Side-chain changes in a nanobody against a Bacteroidota host attachment protein

The nanobody covered a surface of the host attachment protein, from Bacteroidota, where a strand ran beside the end of a helix and its neighbouring loops. Hydrophobic side chains lay there among acidic and basic ones. All structures were models, and computation rather than measurement decided whether a change strengthened, weakened or maintained binding.

Target sequence: MKASIGVWIDKSQARIISPTEILDTIPSDIENRPRYEGEGKEYGRFGNQYMTLEKTKQHRLEHQEVQYLKRIFDVVKSFERIMIFGPAGIKNRLKQHLDGEHLTRGKVIDVVVAEKMTDNQLVAFVREYYAELDTK

Starting nanobody: DVQLVESGGGLVQPGGSLRLSCAASGDVSNIRIMGWYRQAPGKQRELVATIYDKGFINYADSVKGRFTISRDNAKNTVYLQMNSLRPEDTAVYYCNAVKFRAGYGTEDYWGQGTLVTVSS

The two are predicted to dock like this:
């Protein structure tokens, strides 16, 4: 029987879930980024300086996301089957990251859109997913 | 920082047994997961077994029933009892520790490895 988990993920945290219990919660350090409709409007007037500041901010956010995904990898490399679920696009970024890592390549078997759940619902979701998969 | 030191590797005949140890030192607080991975010559590193501080254990299918992982939290040490060894178990065995910090996520540490050779 292959060791199997679900990973609930959004930009705030990841929950590592076995069919019997929640094993871990991995908080994100990704900053909440306000939407900037006018982002870059001062670009032409302060060109070089503004582009440098924007690139620095973008690198910081990208680094924070990579570090978050890396921390999740650190835990999930311990398992043989991984199902990812959650409401936001970050779940697709996690799959992409894990597919690129040798220890987790080929272990992500599904990515499912899901809304926020209670702890009991998270465990039941993962348990029922693998029960159905293993009866086929 | 955490330092991991493996020991117990060596040469053993098929059907034999070995016991690996990995001791963690340094800032060893809140090491949530310890485990063993292995890498055979010319192959990729693969999972062998892991154990959580609270006792949740995971084995790769290839070693179930032959290998037993255990952990002494007071000594921050993880062990791998390897029984019924086969030539395909020949590899460098690496210790891994995953440390959790409140609000900081995880930190991942690896040992230098210990060689296990199963040969006649």
């Amino acid at each position: 029987m292959k060791a199997s988990i679900g990973v609930w993920i959004d930009k705030s945290q990841a929950r590592i879930i076995s069919p019997t219990e929640i094993l871990d919660t991995i908080p994100s350090d990704i900053e909440n980024r306000p939407r900037y409709e006018g982002e870059g409007k001062e670009y032409g007037r302060f060109g070089n300086q503004y582009m440098t500041l924007e690139k620095t901010k973008q690198h910081r956010l990208e680094h924070q996301e990579v570090q978050y995904l890396k921390r999740i990898f650190d835990v999930v490399k311990s398992f043989e089957r991984i199902m990812i679920f959650g409401p936001a696009g970050i779940k697709n970024r996690l799959k992409q990251h894990l597919d690129g890592e040798h220890l987790t390549r080929g272990k992500v078997i599904d990515v499912v859109v899901a809304e926020k759940m209670t702890d009991n619902q998270l465990v039941a979701f993962v348990r029922e997913y693998y029960a159905e998969l293993d009866t086929k | 920082d955490v330092q991991l030191v493996e020991s117990g590797g060596g040469l053993v005949q098929p059907g034999g047994s070995l016991r690996l140890s990995c001791a963690a030192s340094g800032d060893v607080s809140n090491i949530r997961i310890m485990g063993w991975y292995r890498q055979a010559p010319g192959k990729q590193r693969e999972l062998v077994a892991t154990i959580y501080d609270k006792g949740f254990i995971n084995y790769a299918d290839s070693v179930k029933g032959r290998f037993t992982i255990s952990r002494d939290n007071a000594k921050n040490t993880v062990y791998l009892q390897m029984n019924s060894l086969r030539p395909e178990d020949t590899a460098v065995y690496y210790c891994n520790a995953v440390k959790f910090r409140a609000g900081y996520g995880t930190e991942d540490y690896w040992g230098q490895g210990t060689l296990v050779t199963v040969s006649s």

Residues are numbered sequentially along each chain, not by an antibody scheme. The target's strand presented L23, D24 and I26, its helix R71, D74, V75, K77 and S78, and the following loop F79. Each design was made from, and compared with, the best so far, called the incumbent. Changed residues always belong to the binder.

1. The first design carried T106Y in CDR3, where threonine had hydrogen-bonded to the target's D74 and the backbone of R71. It was predicted to underperform the incumbent by a wide margin and was discarded. The tyrosine lay against target I26 and V75 and hydrogen-bonded to D24, while the binder's F100 lost contact with D24 and V75. The large ring probably displaced its neighbour, besides sacrificing the threonine's bonds.

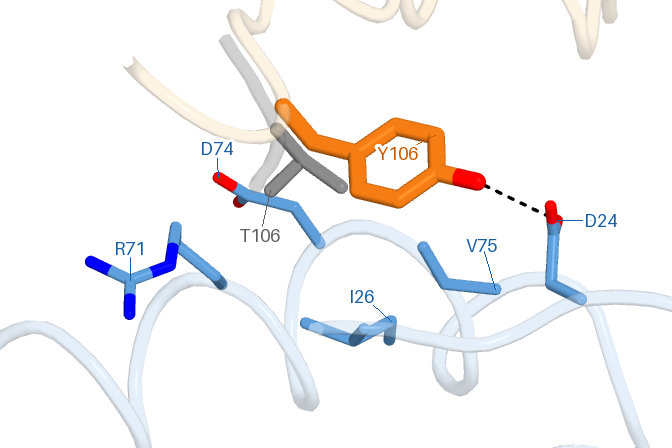
T106Y beside target D24, I26, R71, D74 and V75, with the old side chain gray, the new one orange and target residues blue. Each close-up shows one of several predicted models, with close polar atoms joined by dashes; the description keeps to bonds found in a majority of the models.

2. Y104Q was combined with T106V. Y104 had only grazed target P27 and R71, and T106 held its bonds to R71 and D74. The pair rendered the binder more potent in the prediction, and this design became the incumbent. Q104 rested on P27, V106 nestled against I26, R71 and V75, and binder T50 gained a hydrogen bond to the backbone of target S78. Valine, about the size of threonine, plausibly suited this hydrophobic patch without tyrosine's crowding, although neither change was tested alone.

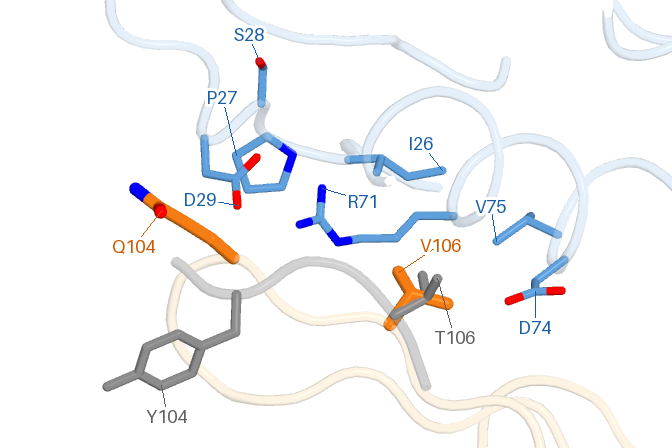
Y104Q and T106V near target I26, P27, R71, D74 and V75.

3. N96L and V98L were introduced together in CDR3. N96 had hydrogen-bonded to target K77, and V98 had brushed D74, V75 and K77. The computed effect on binding was a large reduction, and the incumbent stood. The variant could not be placed reliably on the target. Removing a polar partner of K77, or adding bulk against the helix, could have been responsible.

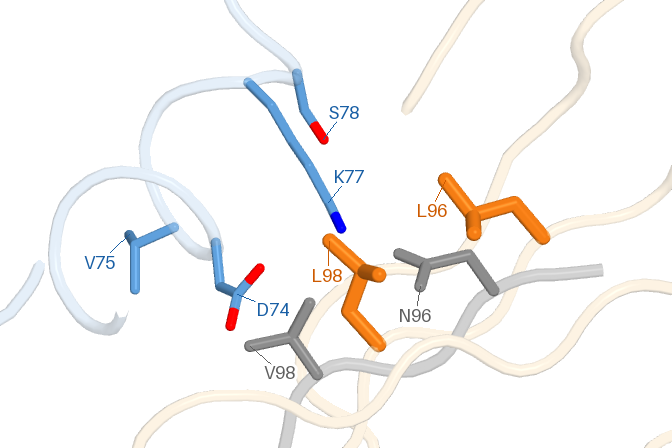
N96L and V98L near target D74, V75, K77 and S78.

4. Y52W enlarged a CDR2 residue that had lain against target L23 and F79 and hydrogen-bonded to D24. Taken alone, this change was expected to make binding less tight, and it was not kept. Tryptophan retained L23 and F79 and reached V75, but the bond to D24 disappeared, as did that between binder T50 and target S78. Extra hydrophobic contact apparently did not repay the lost polar ones.

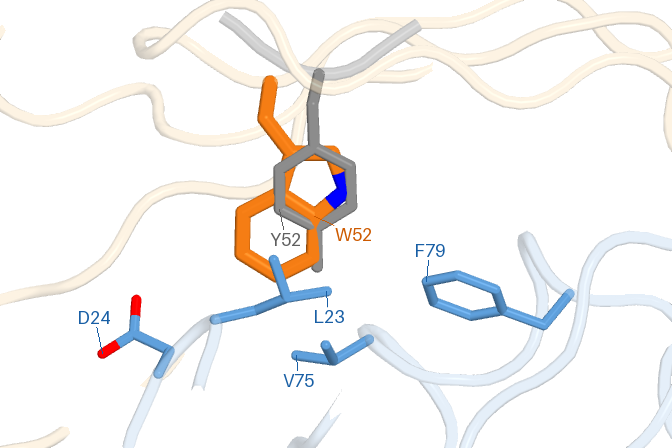
Y52W among target L23, D24, V75 and F79.

5. Y52D replaced the same tyrosine, with its contacts to target L23, D24 and F79, by a short acidic residue. The predicted effect on affinity was strongly detrimental, and tyrosine was retained. No dependable binding mode emerged. Aspartate probably brought a negative charge too near D24 while withdrawing the ring from the hydrophobic side chains.

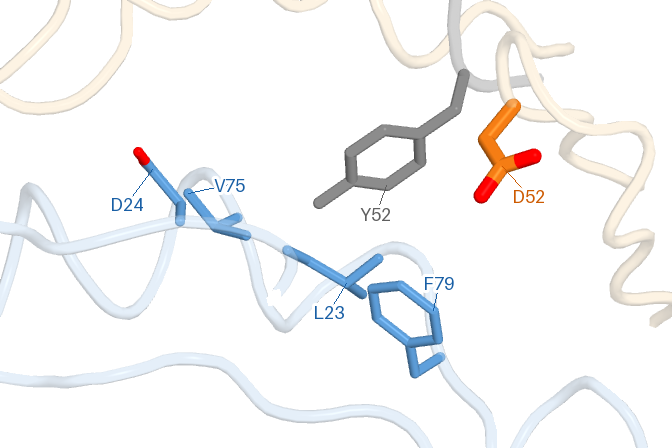
Y52D among target L23, D24, V75 and F79.

6. N58R in CDR2 was paired with G103S in CDR3. N58 had touched target A3 and E80 and hydrogen-bonded to the backbone of S78, whereas G103 had no lasting contact. With both changes the complex was predicted to be far less stable, so the incumbent remained. The binder's position was left uncertain. Arginine may have been too long for the asparagine's site, though serine could also have restricted the flexibility of CDR3.

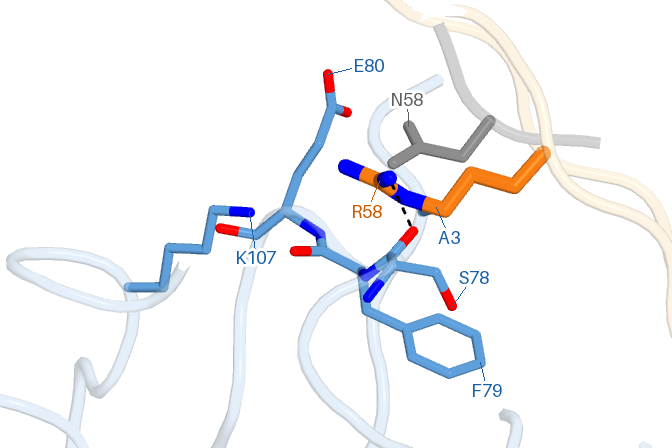
N58R near target A3, S78, F79, E80 and K107.

7. F56L altered a CDR2 phenylalanine that made no consistent target contact in the incumbent. The variant was computed to outperform the incumbent and replaced it. Leucine settled against target L23 and F79; binder N58 also reached F79 and R45 met L103, although the bond from T50 to S78 was lost. The smaller, more adaptable side chain seemingly fitted a hydrophobic surface that the ring had engaged poorly.

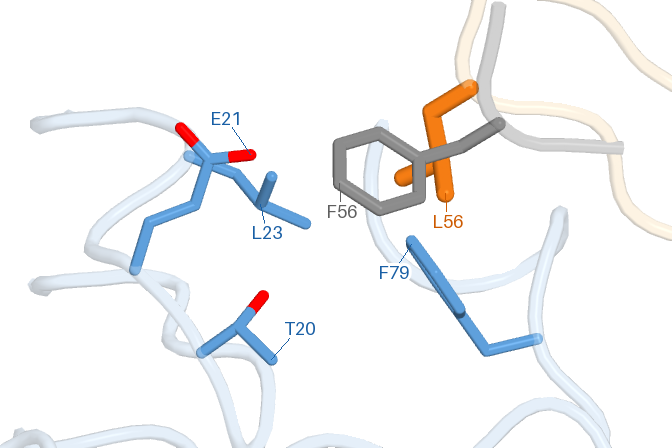
F56L beside target T20, E21, L23 and F79.

8. N58F was made together with D108S in CDR3. N58 had contacted target A3, F79 and the backbone of S78, while D108 formed a salt bridge with K77 and sat against the like-charged D74. The changes were predicted to render the binder less potent and were dropped. F58 kept A3 and F79 but lacked the backbone hydrogen bond, and binder L56 lost F79. S108 still touched D74 and hydrogen-bonded to K77. Relief of charge repulsion apparently did not offset these losses and that of the salt bridge.

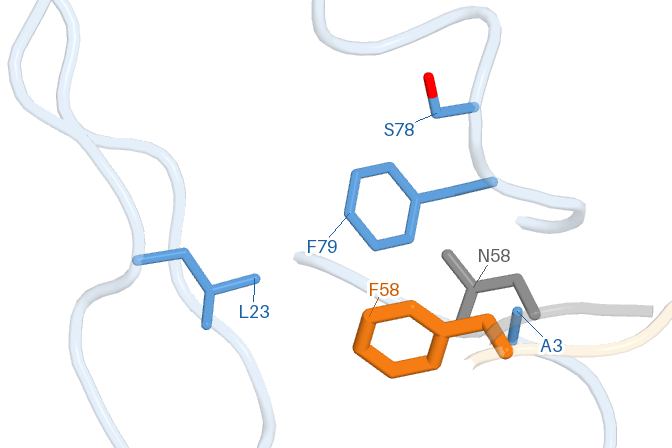
N58F near target A3, L23, S78 and F79.

9. Y52H was combined with F100L. Y52 had hydrogen-bonded to target D24 and touched F79, and F100 had rested on D24 and V75. The predicted effect on binding was an improvement, and both changes passed into the new incumbent. H52 preserved the bond to D24 and met L23, while L100 touched only D24. Binder I33 gained S78 and F79 and T50 regained its bond to S78, although some contacts elsewhere lapsed, including that of L56 with L23. The smaller side chains may have let the binder seat closer to the helix end, but their contributions were not separated.

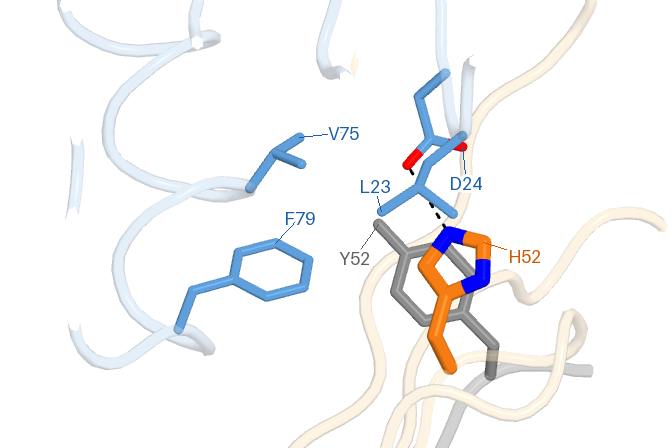
Y52H among target L23, D24, V75 and F79.

10. T50L in CDR2 accompanied G103W. T50 had lain against target S78 and hydrogen-bonded to its backbone, and G103 had scarcely reached P27. This variant was expected to bind much less tightly than the incumbent and was set aside. L50 touched S78 without the bond, and W103 added no substantial contact. Binder I33 shifted from S78 and F79 to V75, and L56 lost A3, suggesting that added bulk had disturbed the fit.

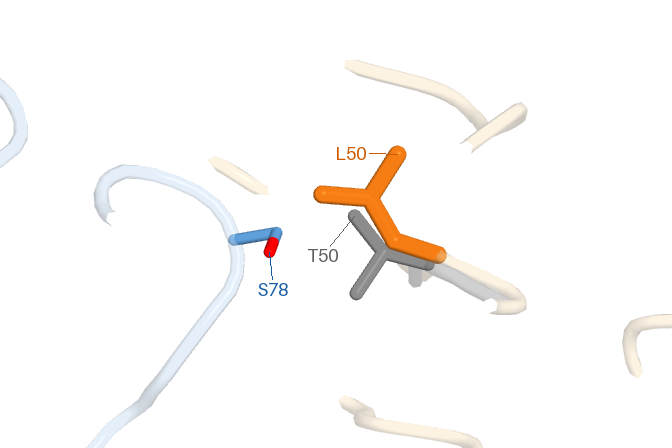
T50L beside target S78.

11. T50V and D108T changed the threonine bonded to target S78 and the aspartate lying between D74 and its salt-bridge partner K77. The modelled effect on affinity was severely detrimental, leaving the incumbent in place. V50 touched S78 but could not hydrogen-bond through its side chain, T108 bonded to D74 instead of K77, and binder I33 lost F79. As in design 8, loss of the salt bridge was a plausible cause, though not an isolated one.

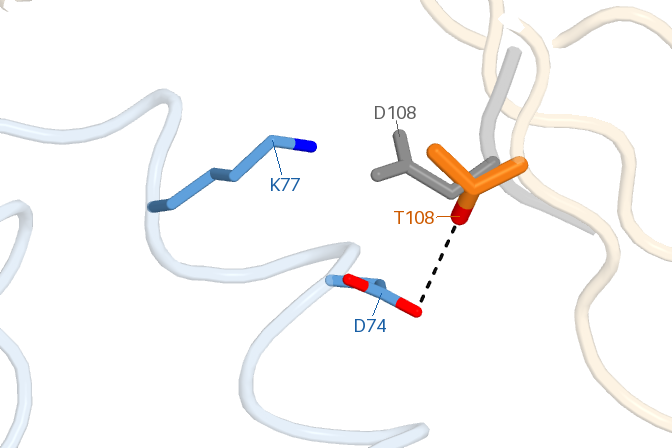
D108T beside target D74 and K77.

12. T50V was next paired with L100S, altering the residues that bonded to target S78 and leaned on D24, respectively. The resulting complex was predicted to be less stable, and neither change was adopted. V50 again lacked the backbone bond. S100 hydrogen-bonded to D24 and binder H52 gained S78 and F79, but I33 lost both and Q44 lost its bond to target H102. The new contacts seemingly failed to compensate. The decline was milder than in design 11, consistent with a cost from D108T there.

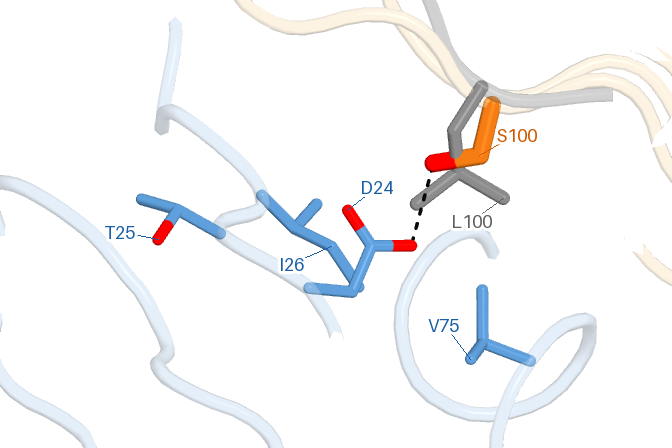
L100S near target D24, T25, I26 and V75.

13. I33R in CDR1 was introduced with L100Q. I33 had rested against target S78 and F79, and L100 against D24. The design was predicted to fall far short of the incumbent and was discarded. It adopted no trustworthy position on the target. A long, charged arginine was probably ill suited to the space beside F79, although the glutamine may have contributed.

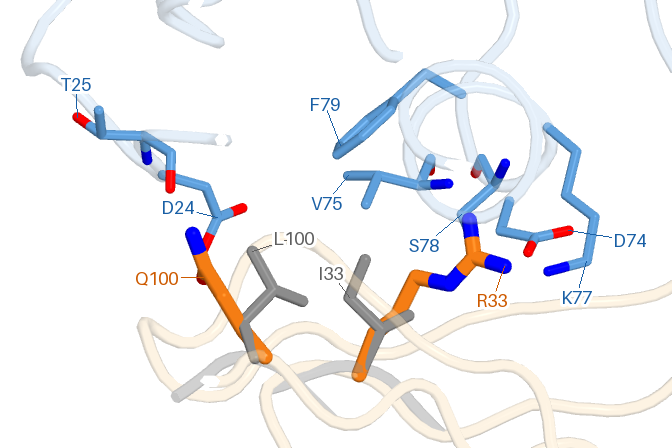
I33R and L100Q laid onto the earlier design's pose, near target D24, V75, S78 and F79.

14. N58R was combined with Q104L. N58 had touched target A3 and F79 and bonded to the backbone of S78, while Q104 only skimmed P27. In the prediction these changes rendered the binder far less potent, and the incumbent was retained. The model found no convincing arrangement of the complex. Design 6 had behaved likewise with a different second change, making arginine at 58 the likelier cause.

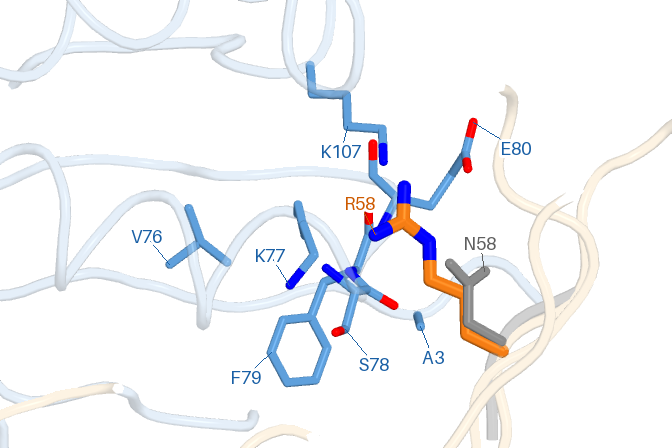
N58R laid onto the earlier design's pose, near target A3, S78, F79, E80 and K107.

15. I33V and L56R changed residues flanking target F79, with I33 also touching S78 and L56 touching A3. The computed effect on binding was a large reduction, and the pair was rejected. No reliable complex was obtained. Shortening one hydrophobic side chain and making the other charged probably undid the packing around F79.

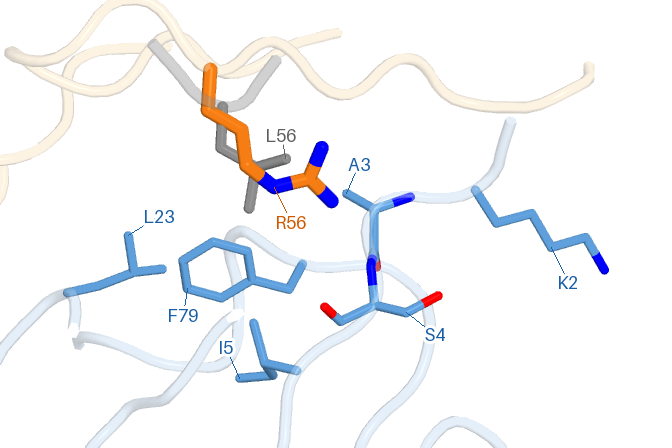
L56R laid onto the earlier design's pose, near target K2, A3, L23 and F79.

Design 9 was the best overall, carrying Y52H, F56L, F100L, Y104Q and T106V. It was predicted to bind far better than the starting nanobody, through a confidently modelled interface.

Final nanobody: DVQLVESGGGLVQPGGSLRLSCAASGDVSNIRIMGWYRQAPGKQRELVATIHDKGLINYADSVKGRFTISRDNAKNTVYLQMNSLRPEDTAVYYCNAVKLRAGQGVEDYWGQGTLVTVSS

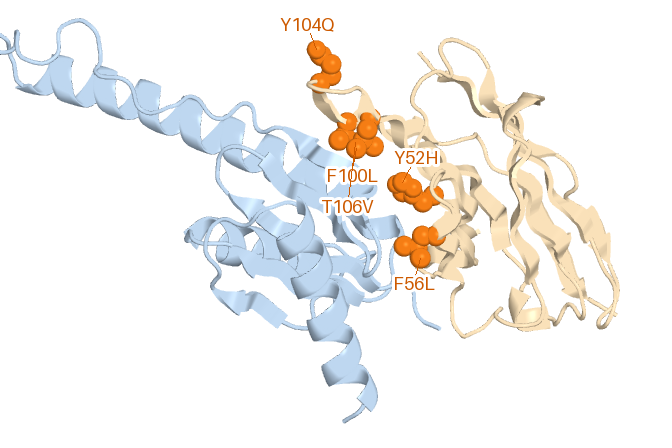
The whole final complex, with the target pale blue, the binder pale orange and side chains that differ from the start as orange spheres.

The predictions favored moderately sized hydrophobic side chains on this target's hydrophobic patches: binder I33 and L56 around F79, V106 against I26, R71 and V75, and L100 alongside D24. At position 52 they favored a ring able to hydrogen-bond to D24, as histidine and tyrosine did. Compact polar T50 and N58 addressed the backbone of S78, while N96 and the acidic D108 engaged K77. In the final model, binder R32 and K54 also formed salt bridges with D24 and E21, and Y37, Q44, L47 and W110 extended the interface over K77, S78, H102 and L103, but none of these binder residues was varied.

The predictions disfavored tyrosine at 106 and tryptophan or aspartate at 52. Less certainly, because these changes came in pairs, they argued against placing arginine at 33, 56 or 58, replacing T50, N58 or N96 with hydrophobic residues, or removing the charge at 108.